# Side-chain swaps in a nanobody against ribosomal RNA large subunit methyltransferase E

The starting design was a 121-residue nanobody modelled against ribosomal RNA large subunit methyltransferase E from an Alphaproteobacteria bacterium. All structures and effects on binding described here were computed, not measured. Residues are numbered sequentially along each chain, without an antibody numbering scheme.

Target: MRNEKTRVKTAKGRKLSSTLWLKRQLNDPYVQRAKAEGFRSRAAYKLLEIDEKFKLLKAGAAVVDLGAAPGGWTQVAAQKQCRVVALDVLAMPPVPGASLVQMDFADDAAPQAIKAALGGKADVVLSDMAPNTIGHAATDHLRIMALVELAFAFACDVLEEGGSFAAKTWQGGAEAGVLAEIKRRFRSVRHVKPKASRADSAEMYIVAQGFRAGEA

Starting design: QVQLVETGGGSVQAGDSLTLSCAASERTDKIFMLGWYRQVPGKEREPVAALRRYLKSRNYADSVEGRFTISRDNAKNTMYLRMSSLKPEDTAVYYCAALELEGYYNFEMYWGQGTQVTVSS

The predicted pose of the binder on its target:
């Protein structure tokens, strides 16, 4: 029997089988896929989707991955041949092609440590940081927005002119004050919810491009 | 751990002004967020105003915008809430608050003991 794309109609039992097979894969699709493809977490597919849309990760780009552990985003950037520095307070296994810095990025020394590891300024700053949540939605929103603000402040310190910033935020978008500051410092600001995000999650991502190194 | 001490509470008439002060044990320009909250007995604390270390704008609750002004004096490590055109609905215990990063990407909120503001009709 030829495996044929056109035989979908002739394989109605096979269409049903294929549909059941797809539903089984979808029960835990990104976790299973991450295992099969060697990624440390399903979070890798969020960044792959963001990069497909926004083209952040070009070969040779200097990329900072804030809150990188366990390293899924670090793996993506390294596979795209970026010069990656991953920073986290938590230890994580080595990623071939990336430099790992174990440090709290809120430490006043962190921007200098990152620049030293990169040998200069960054082209892209990435943050998939999430707070330690306890299931109180209003409190979780406040903590997520605080991490976005801190990551944004870090990005402003290390980004090269024209650089990009992408960070996890809340489904309602960035708080108006934070968003206004991001729009002041970047030429373009977009929001996206990756397909790899869980449907019941309030997470969303902000993608800011065209950094203005001088204060506008 | 930052310690916060409020002063300046008291009883006033509707339409009056009152200024609250919050002395901080740490530099106020290094604290991630400084703010004022208030609580009416039997209700949850609600935010009133905030200063954010990395943002130029100040945040205000809709019910106080245009009437209250948050500010700070970093030389004195003191935050202020200037409350004008006070209404009986502003009667509450007012708390100074600070939000700080405590490692592992965990923000913690620290509170003062509170100061009573009472606005008579």
């Amino acid at each position: 029997m030829r495996n044929e794309k056109t035989r979908v109609k002739t394989a109605k039992g096979r269409k049903l089988s294929s549909t059941l097979w797809l539903k089984r894969q979808l029960n835990d699709p990104y976790v299973q896929r991450a295992k099969a493809e060697g990624f440390r977490s399903r979070a890798a597919y969020k960044l792959l989707e963001i990069d497909e849309k926004f083209k952040l990760l070009k070969a040779g780009a200097a990329v900072v991955d804030l809150g990188a552990a366990p390293g899924g985003w670090t793996q993506v950037a390294a596979q795209k041949q970026c010069r990656v520095v991953a920073l986290d307070v938590l230890a994580m296994p080595p990623v071939p092609g990336a430099s790992l810095v174990q440090m709290d990025f809120a430490d006043d020394a962190a921007p200098q440590a990152i620049k030293a590891a990169l040998g200069g300024k960054a082209d892209v700053v990435l943050s998939d940081m999430a707070p330690n949540t306890i299931g109180h939605a209003a409190t979780d929103h406040l903590r997520i927005m605080a991490l976005v603000e801190l990551a944004f402040a870090f990005a402003c310190d290390v980004l090269e002119e024209g650089g990009s910033f992408a960070a996890k935020t809340w489904q309602g978008g960035a708080e108006a004050g934070v968003l206004a500051e991001i729009k002041r410092r970047f030429r373009s600001v977009r929001h996206v919810k990756p397909k790899a995000s869980r449907a019941d999650s309030a997470e969303m991502y902000i993608v800011a491009q065209g950094f203005r190194a001088g204060e506008a | 751990q930052v310690q916060l001490v409020e002063t300046g509470g008291g009883s006033v008439q509707a339409g009056d002004s009152l200024t609250l002060s919050c002395a901080a044990s740490e530099r106020t320009d290094k604290i991630f967020m400084l703010g004022w909250y208030r609580q009416v007995p039997g209700k949850e604390r609600e935010p009133v105003a905030a200063l954010r270390r990395y943002l130029k704008s100040r945040n205000y609750a809709d019910s106080v915008e245009g009437r209250f002004t948050i500010s700070r004096d970093n030389a004195k490590n003191t935050m202020y809430l200037r409350m004008s055109s006070l209404k009986p609905e502003d009667t509450a215990v007012y708390y100074c608050a600070a939000l700080e990063l405590e490692g592992y990407y965990n923000f913690e909120m620290y509170w003062g003991q509170g100061t009573q503001v009472t606005v008579s009709s």

The nanobody lay across the target helix bearing Arg143, Ala146, Glu149 and Leu150. CDR1 and CDR2 met it around Glu149, while CDR3 reached from the helix toward the target's Val89, Ala106 and Met129.

## 1. p.Tyr105Ile

Tyr105 in CDR3 rested against the target's Met129 and Leu147. Its swap to isoleucine was flagged as probably binding far more tightly than the starting design, and was kept. Ile105 touched target Pro131 and Leu147, and the pose shifted. A compact side chain may have fitted this nonpolar patch better than a ring.

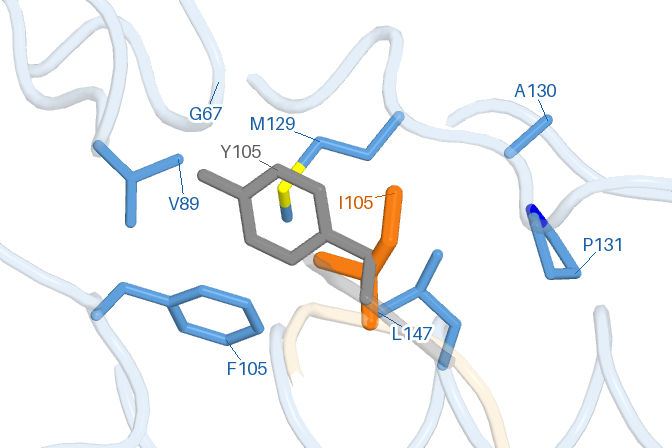
The p.Tyr105Ile swap near target Met129, Pro131 and Leu147, with the old side chain gray, the new one orange and target residues blue. The close-ups each come from a single predicted structure, whose polar contacts are dashed; the description keeps to bonds found in a majority of the models.

## 2. p.Tyr54Val

Tyr54 in CDR2 lay against target Leu150 and Ala153. With valine there, the predicted hold on the target tightened, and the swap was carried forward. Val54 met target Glu149, and the binder's Asn106 gained a hydrogen bond to target Arg143, although its Glu108 lost a salt bridge there. The pose shifted again, perhaps because the smaller residue let the binder settle differently.

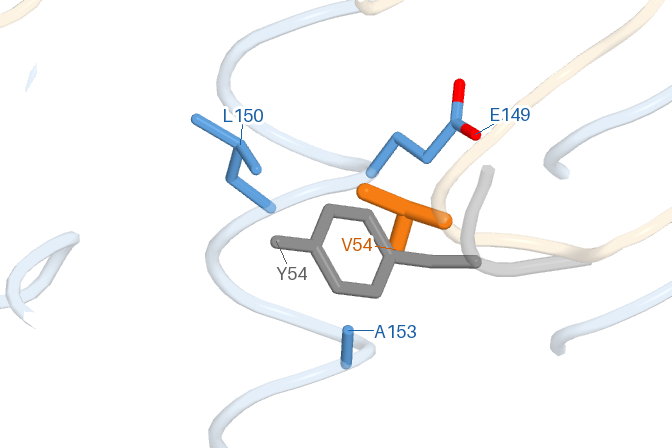
The p.Tyr54Val swap beside target Glu149, Leu150 and Ala153.

## 3. p.Arg52Phe

Arg52 in CDR2 formed a salt bridge with target Glu149. With phenylalanine in place, the mutant outperformed the best design so far in predicted binding and replaced it. The ring covered target Leu142, Met145, Ala146 and Glu149, and framework residues Tyr37 and Pro47 gained contacts with that helix. Covering this largely nonpolar surface was apparently worth more than the charge pair.

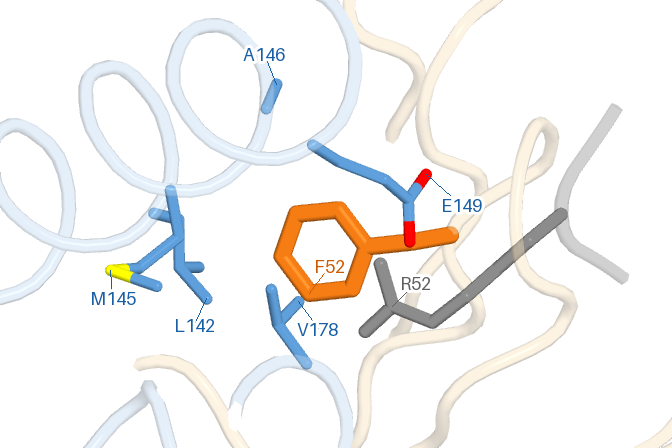
The p.Arg52Phe swap against target Leu142, Met145, Ala146 and Glu149.

## 4. p.Tyr104Ile

Tyr104 in CDR3 touched the target's Val89 and Asp104. Isoleucine was expected to weaken binding and was not retained. It reached only Val89, suggesting that it was too short or too nonpolar for this partly acidic site.

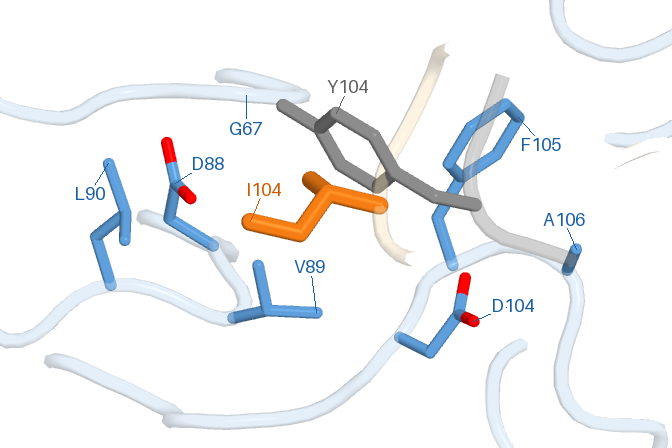
The p.Tyr104Ile swap near target Asp88, Val89 and Asp104.

## 5. p.Leu99Glu

Leu99 in CDR3 leaned on target Arg143. According to the model, glutamate probably lowered affinity, so leucine stayed. Glu99 formed a salt bridge with Arg143, but the binder's Ile105 lost contact with target Met129 and Leu147. The bridge may not have repaid that loss and the cost of stripping water from a carboxylate.

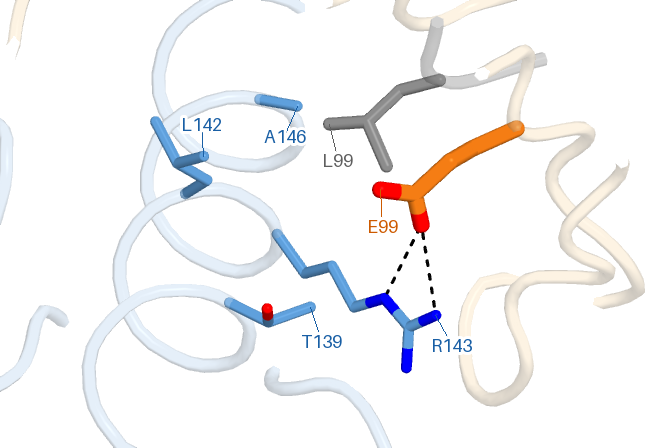
The p.Leu99Glu swap beside target Leu142 and Arg143.

## 6. p.Ser57Gly

Ser57 in CDR2 hydrogen-bonded to target Glu149 and touched Gly177 and Val178. The glycine mutant was flagged as probably binding far more loosely than the best design so far, and was dropped. Only a glancing contact with Gly177 remained. Lost packing, the missing hydroxyl and a more flexible loop may all have contributed.

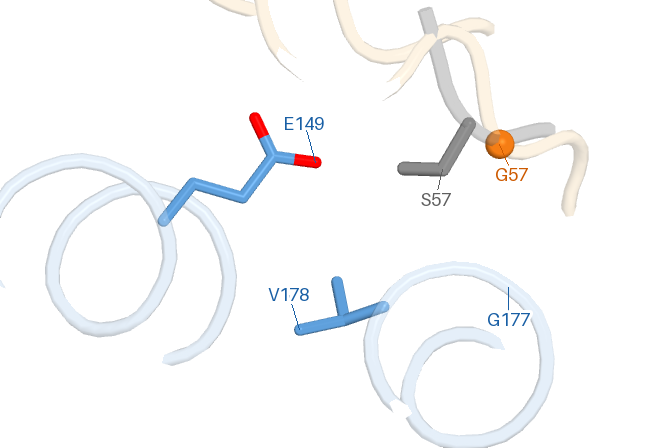
The p.Ser57Gly swap near target Glu149, Gly177 and Val178.

## 7. p.Asn59Trp

Asn59 in CDR2 hydrogen-bonded to the backbone of target Gly173 and Ala174. With tryptophan, the predicted hold was essentially unchanged, and asparagine remained. Trp59 lay against target Leu142 and Ala174, plausibly trading hydrogen bonds for packing of similar value.

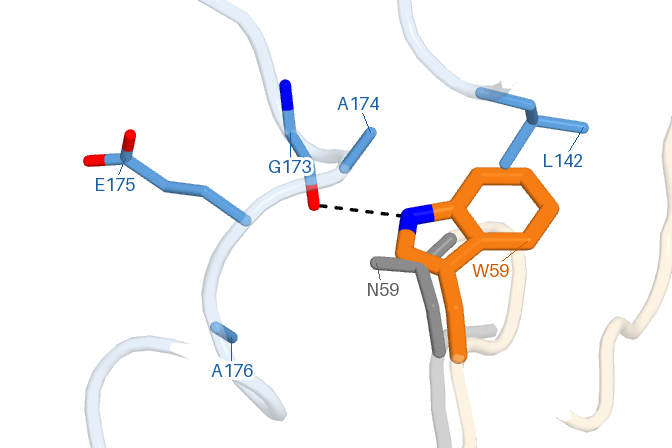
The p.Asn59Trp swap near target Leu142, Gly173 and Ala174.

## 8. p.Arg58Ala

Arg58 in CDR2 only grazed target Gly177. With alanine in place, the mutant fell far short of the best design so far in predicted binding and was discarded. Ala58 made no lasting target contact, and the binder's Pro47 lost target Leu142. These small changes did not explain so large an effect.

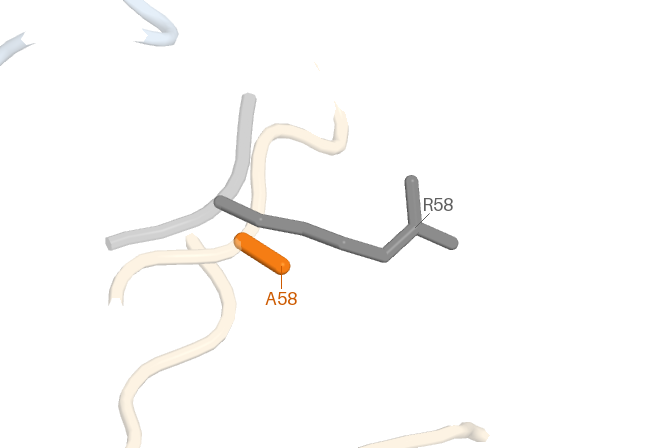
The p.Arg58Ala swap, with no target residue close enough to be drawn.

## 9. p.Leu101Arg

Leu101 in CDR3 brushed target Ala106 and Leu150. Arginine was expected to improve binding and was adopted. It formed a salt bridge with target Asp104, while the binder's Tyr104 gained contacts with target Asp88, Phe105 and Met129. The charge pair probably anchored the loop, with little packing sacrificed.

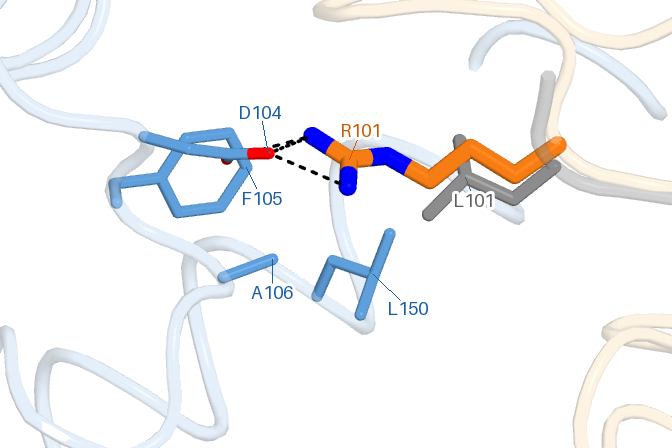
The p.Leu101Arg swap near target Asp104, Ala106 and Leu150.

## 10. p.Arg58Thr

The binder's Arg58 still only skimmed target Gly177. In the model, threonine probably left affinity unaltered, and arginine was retained. Thr58 made the same faint contact, although the binder's Ser57 and Asn59 lost hydrogen bonds to target Glu149 and Ala174, respectively. Positive charge therefore seemed unnecessary here; threonine may have supported the local backbone better than alanine.

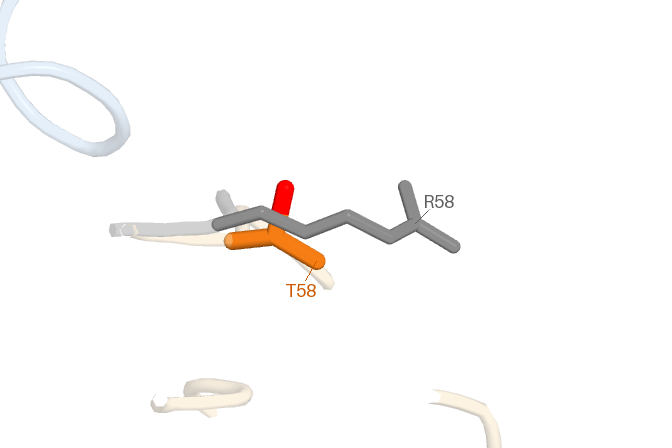
The p.Arg58Thr swap, with no target residue near enough to appear.

## 11. p.Asn106Ser

Asn106 in CDR3 touched target Pro131 and hydrogen-bonded to the backbone of Asn132. Serine was flagged as probably giving far looser binding than the best design so far, and was set aside. Ser106 had no persistent target contact, presumably being too short to reach that loop.

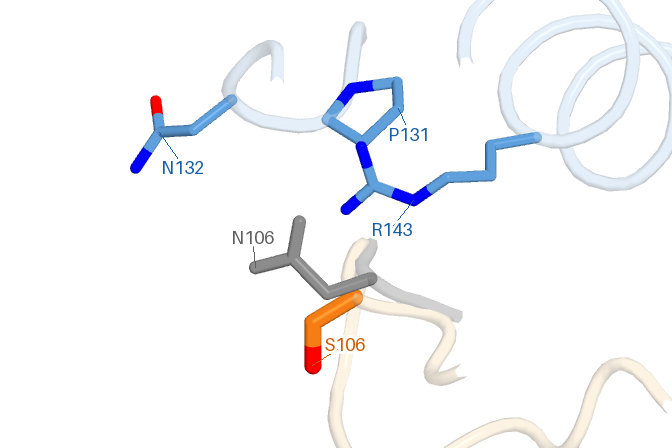
The p.Asn106Ser swap beside target Pro131, Asn132 and Arg143.

## 12. p.Tyr104Arg

The binder's Tyr104 now contacted target Gly67, Asp88, Val89, Asp104, Phe105 and Met129. With arginine, the predicted hold stayed about the same, so tyrosine was kept. Arg104 formed a salt bridge with target Asp88 and lay against Val89 and Leu90. Like tyrosine, and unlike isoleucine, it offered reach and a polar tip, which this site appeared to favor.

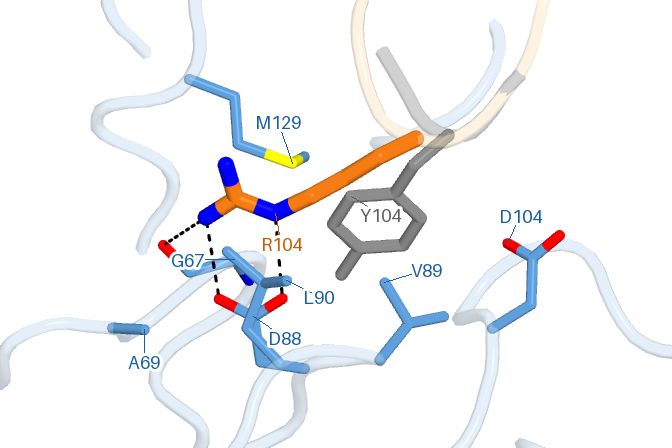
The p.Tyr104Arg swap near target Asp88, Val89 and Leu90.

## 13. p.Ile105Thr

The binder's Ile105 sat against target Met129 and Leu147. With threonine in place, the mutant roughly matched the best design so far in predicted binding, without displacing it. Thr105 kept both contacts, suggesting that a compact, branched shape mattered more than strict hydrophobicity.

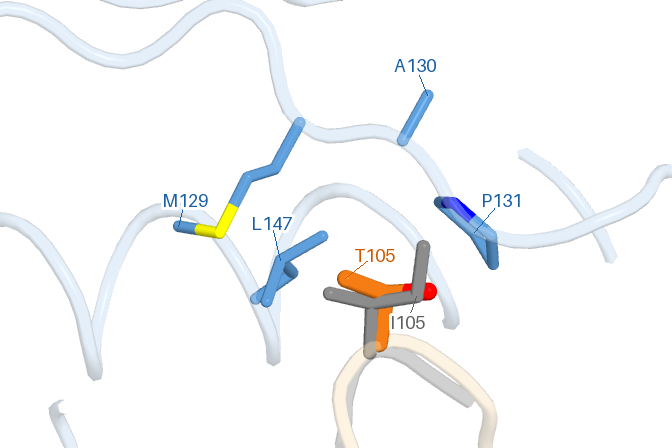
The p.Ile105Thr swap against target Met129 and Leu147.

## 14. p.Phe52Leu

The binder's Phe52 covered target Leu142, Met145, Ala146 and Glu149. Leucine was expected to weaken binding greatly and was not kept. Leu52 touched only target Val178, the pose shifted, and framework contacts with target His136, Ala138 and Thr139 disappeared. Hydrophobicity alone seemed insufficient without the ring's broad face.

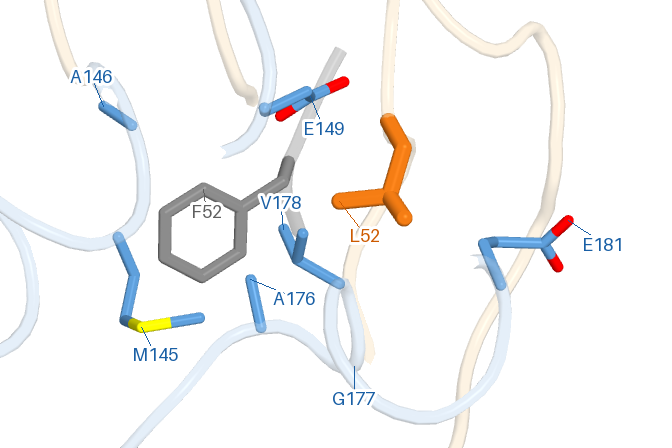
The p.Phe52Leu swap near target Met145, Ala146, Glu149 and Val178.

## 15. p.Leu55Arg

Leu55 in CDR2 touched target Glu149, Phe152 and Glu181, and its backbone hydrogen-bonded to Glu149. By the model's estimate, arginine probably made little difference to affinity, and leucine stayed. In a shifted pose, Arg55 formed a salt bridge with target Glu181 but approached the like-charged Arg184, and some framework contacts were lost. Gains and losses may have cancelled.

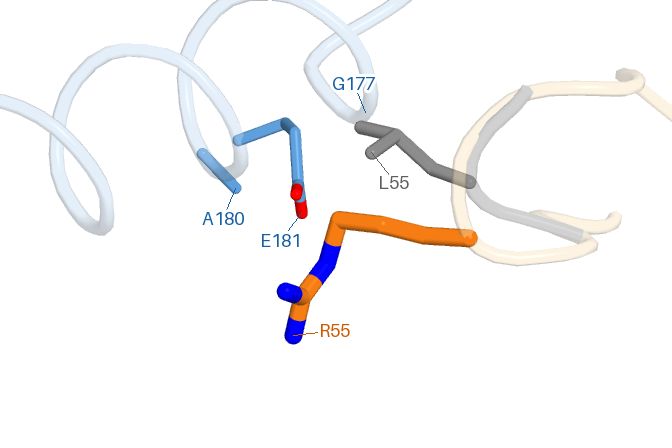
The p.Leu55Arg swap near target Gly177, Ala180 and Glu181, with the old binder laid onto the new pose.

## The final design and what the target favors

The best design overall combined p.Tyr105Ile, p.Tyr54Val, p.Arg52Phe and p.Leu101Arg. It was predicted to bind far better than the starting design, through a confidently modelled interface.

Final design: QVQLVETGGGSVQAGDSLTLSCAASERTDKIFMLGWYRQVPGKEREPVAALFRVLKSRNYADSVEGRFTISRDNAKNTMYLRMSSLKPEDTAVYYCAALEREGYINFEMYWGQGTQVTVSS

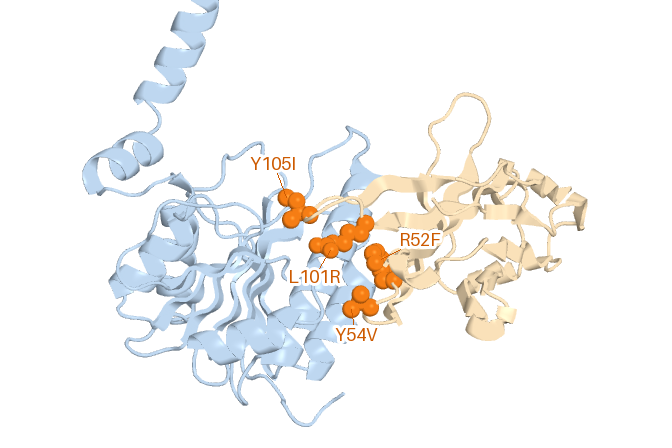
The final complex, with the target pale blue, the binder pale orange and side chains differing from the start as orange spheres.

The predictions favored a binder that covered the target helix from Leu142 to Leu150 and gripped the neighboring loops. In CDR2, this meant an aromatic ring at position 52, a small branched residue at 54, and serine at 57 near target Glu149 and Val178. In CDR3, it meant leucine at 99, arginine at 101 facing target Asp104, a long polar-tipped residue at 104, a compact branched one at 105, and asparagine at 106 reaching the target's Asn132 backbone. Binder positions 55 and 59 tolerated quite different side chains.

The predictions disfavored shrinking binder residues 52, 57 or 106, as well as isoleucine at 104, glutamate at 99 and alanine at 58. A new salt bridge was no guarantee of improvement: it accompanied a predicted gain only where the replaced residue had made little contact.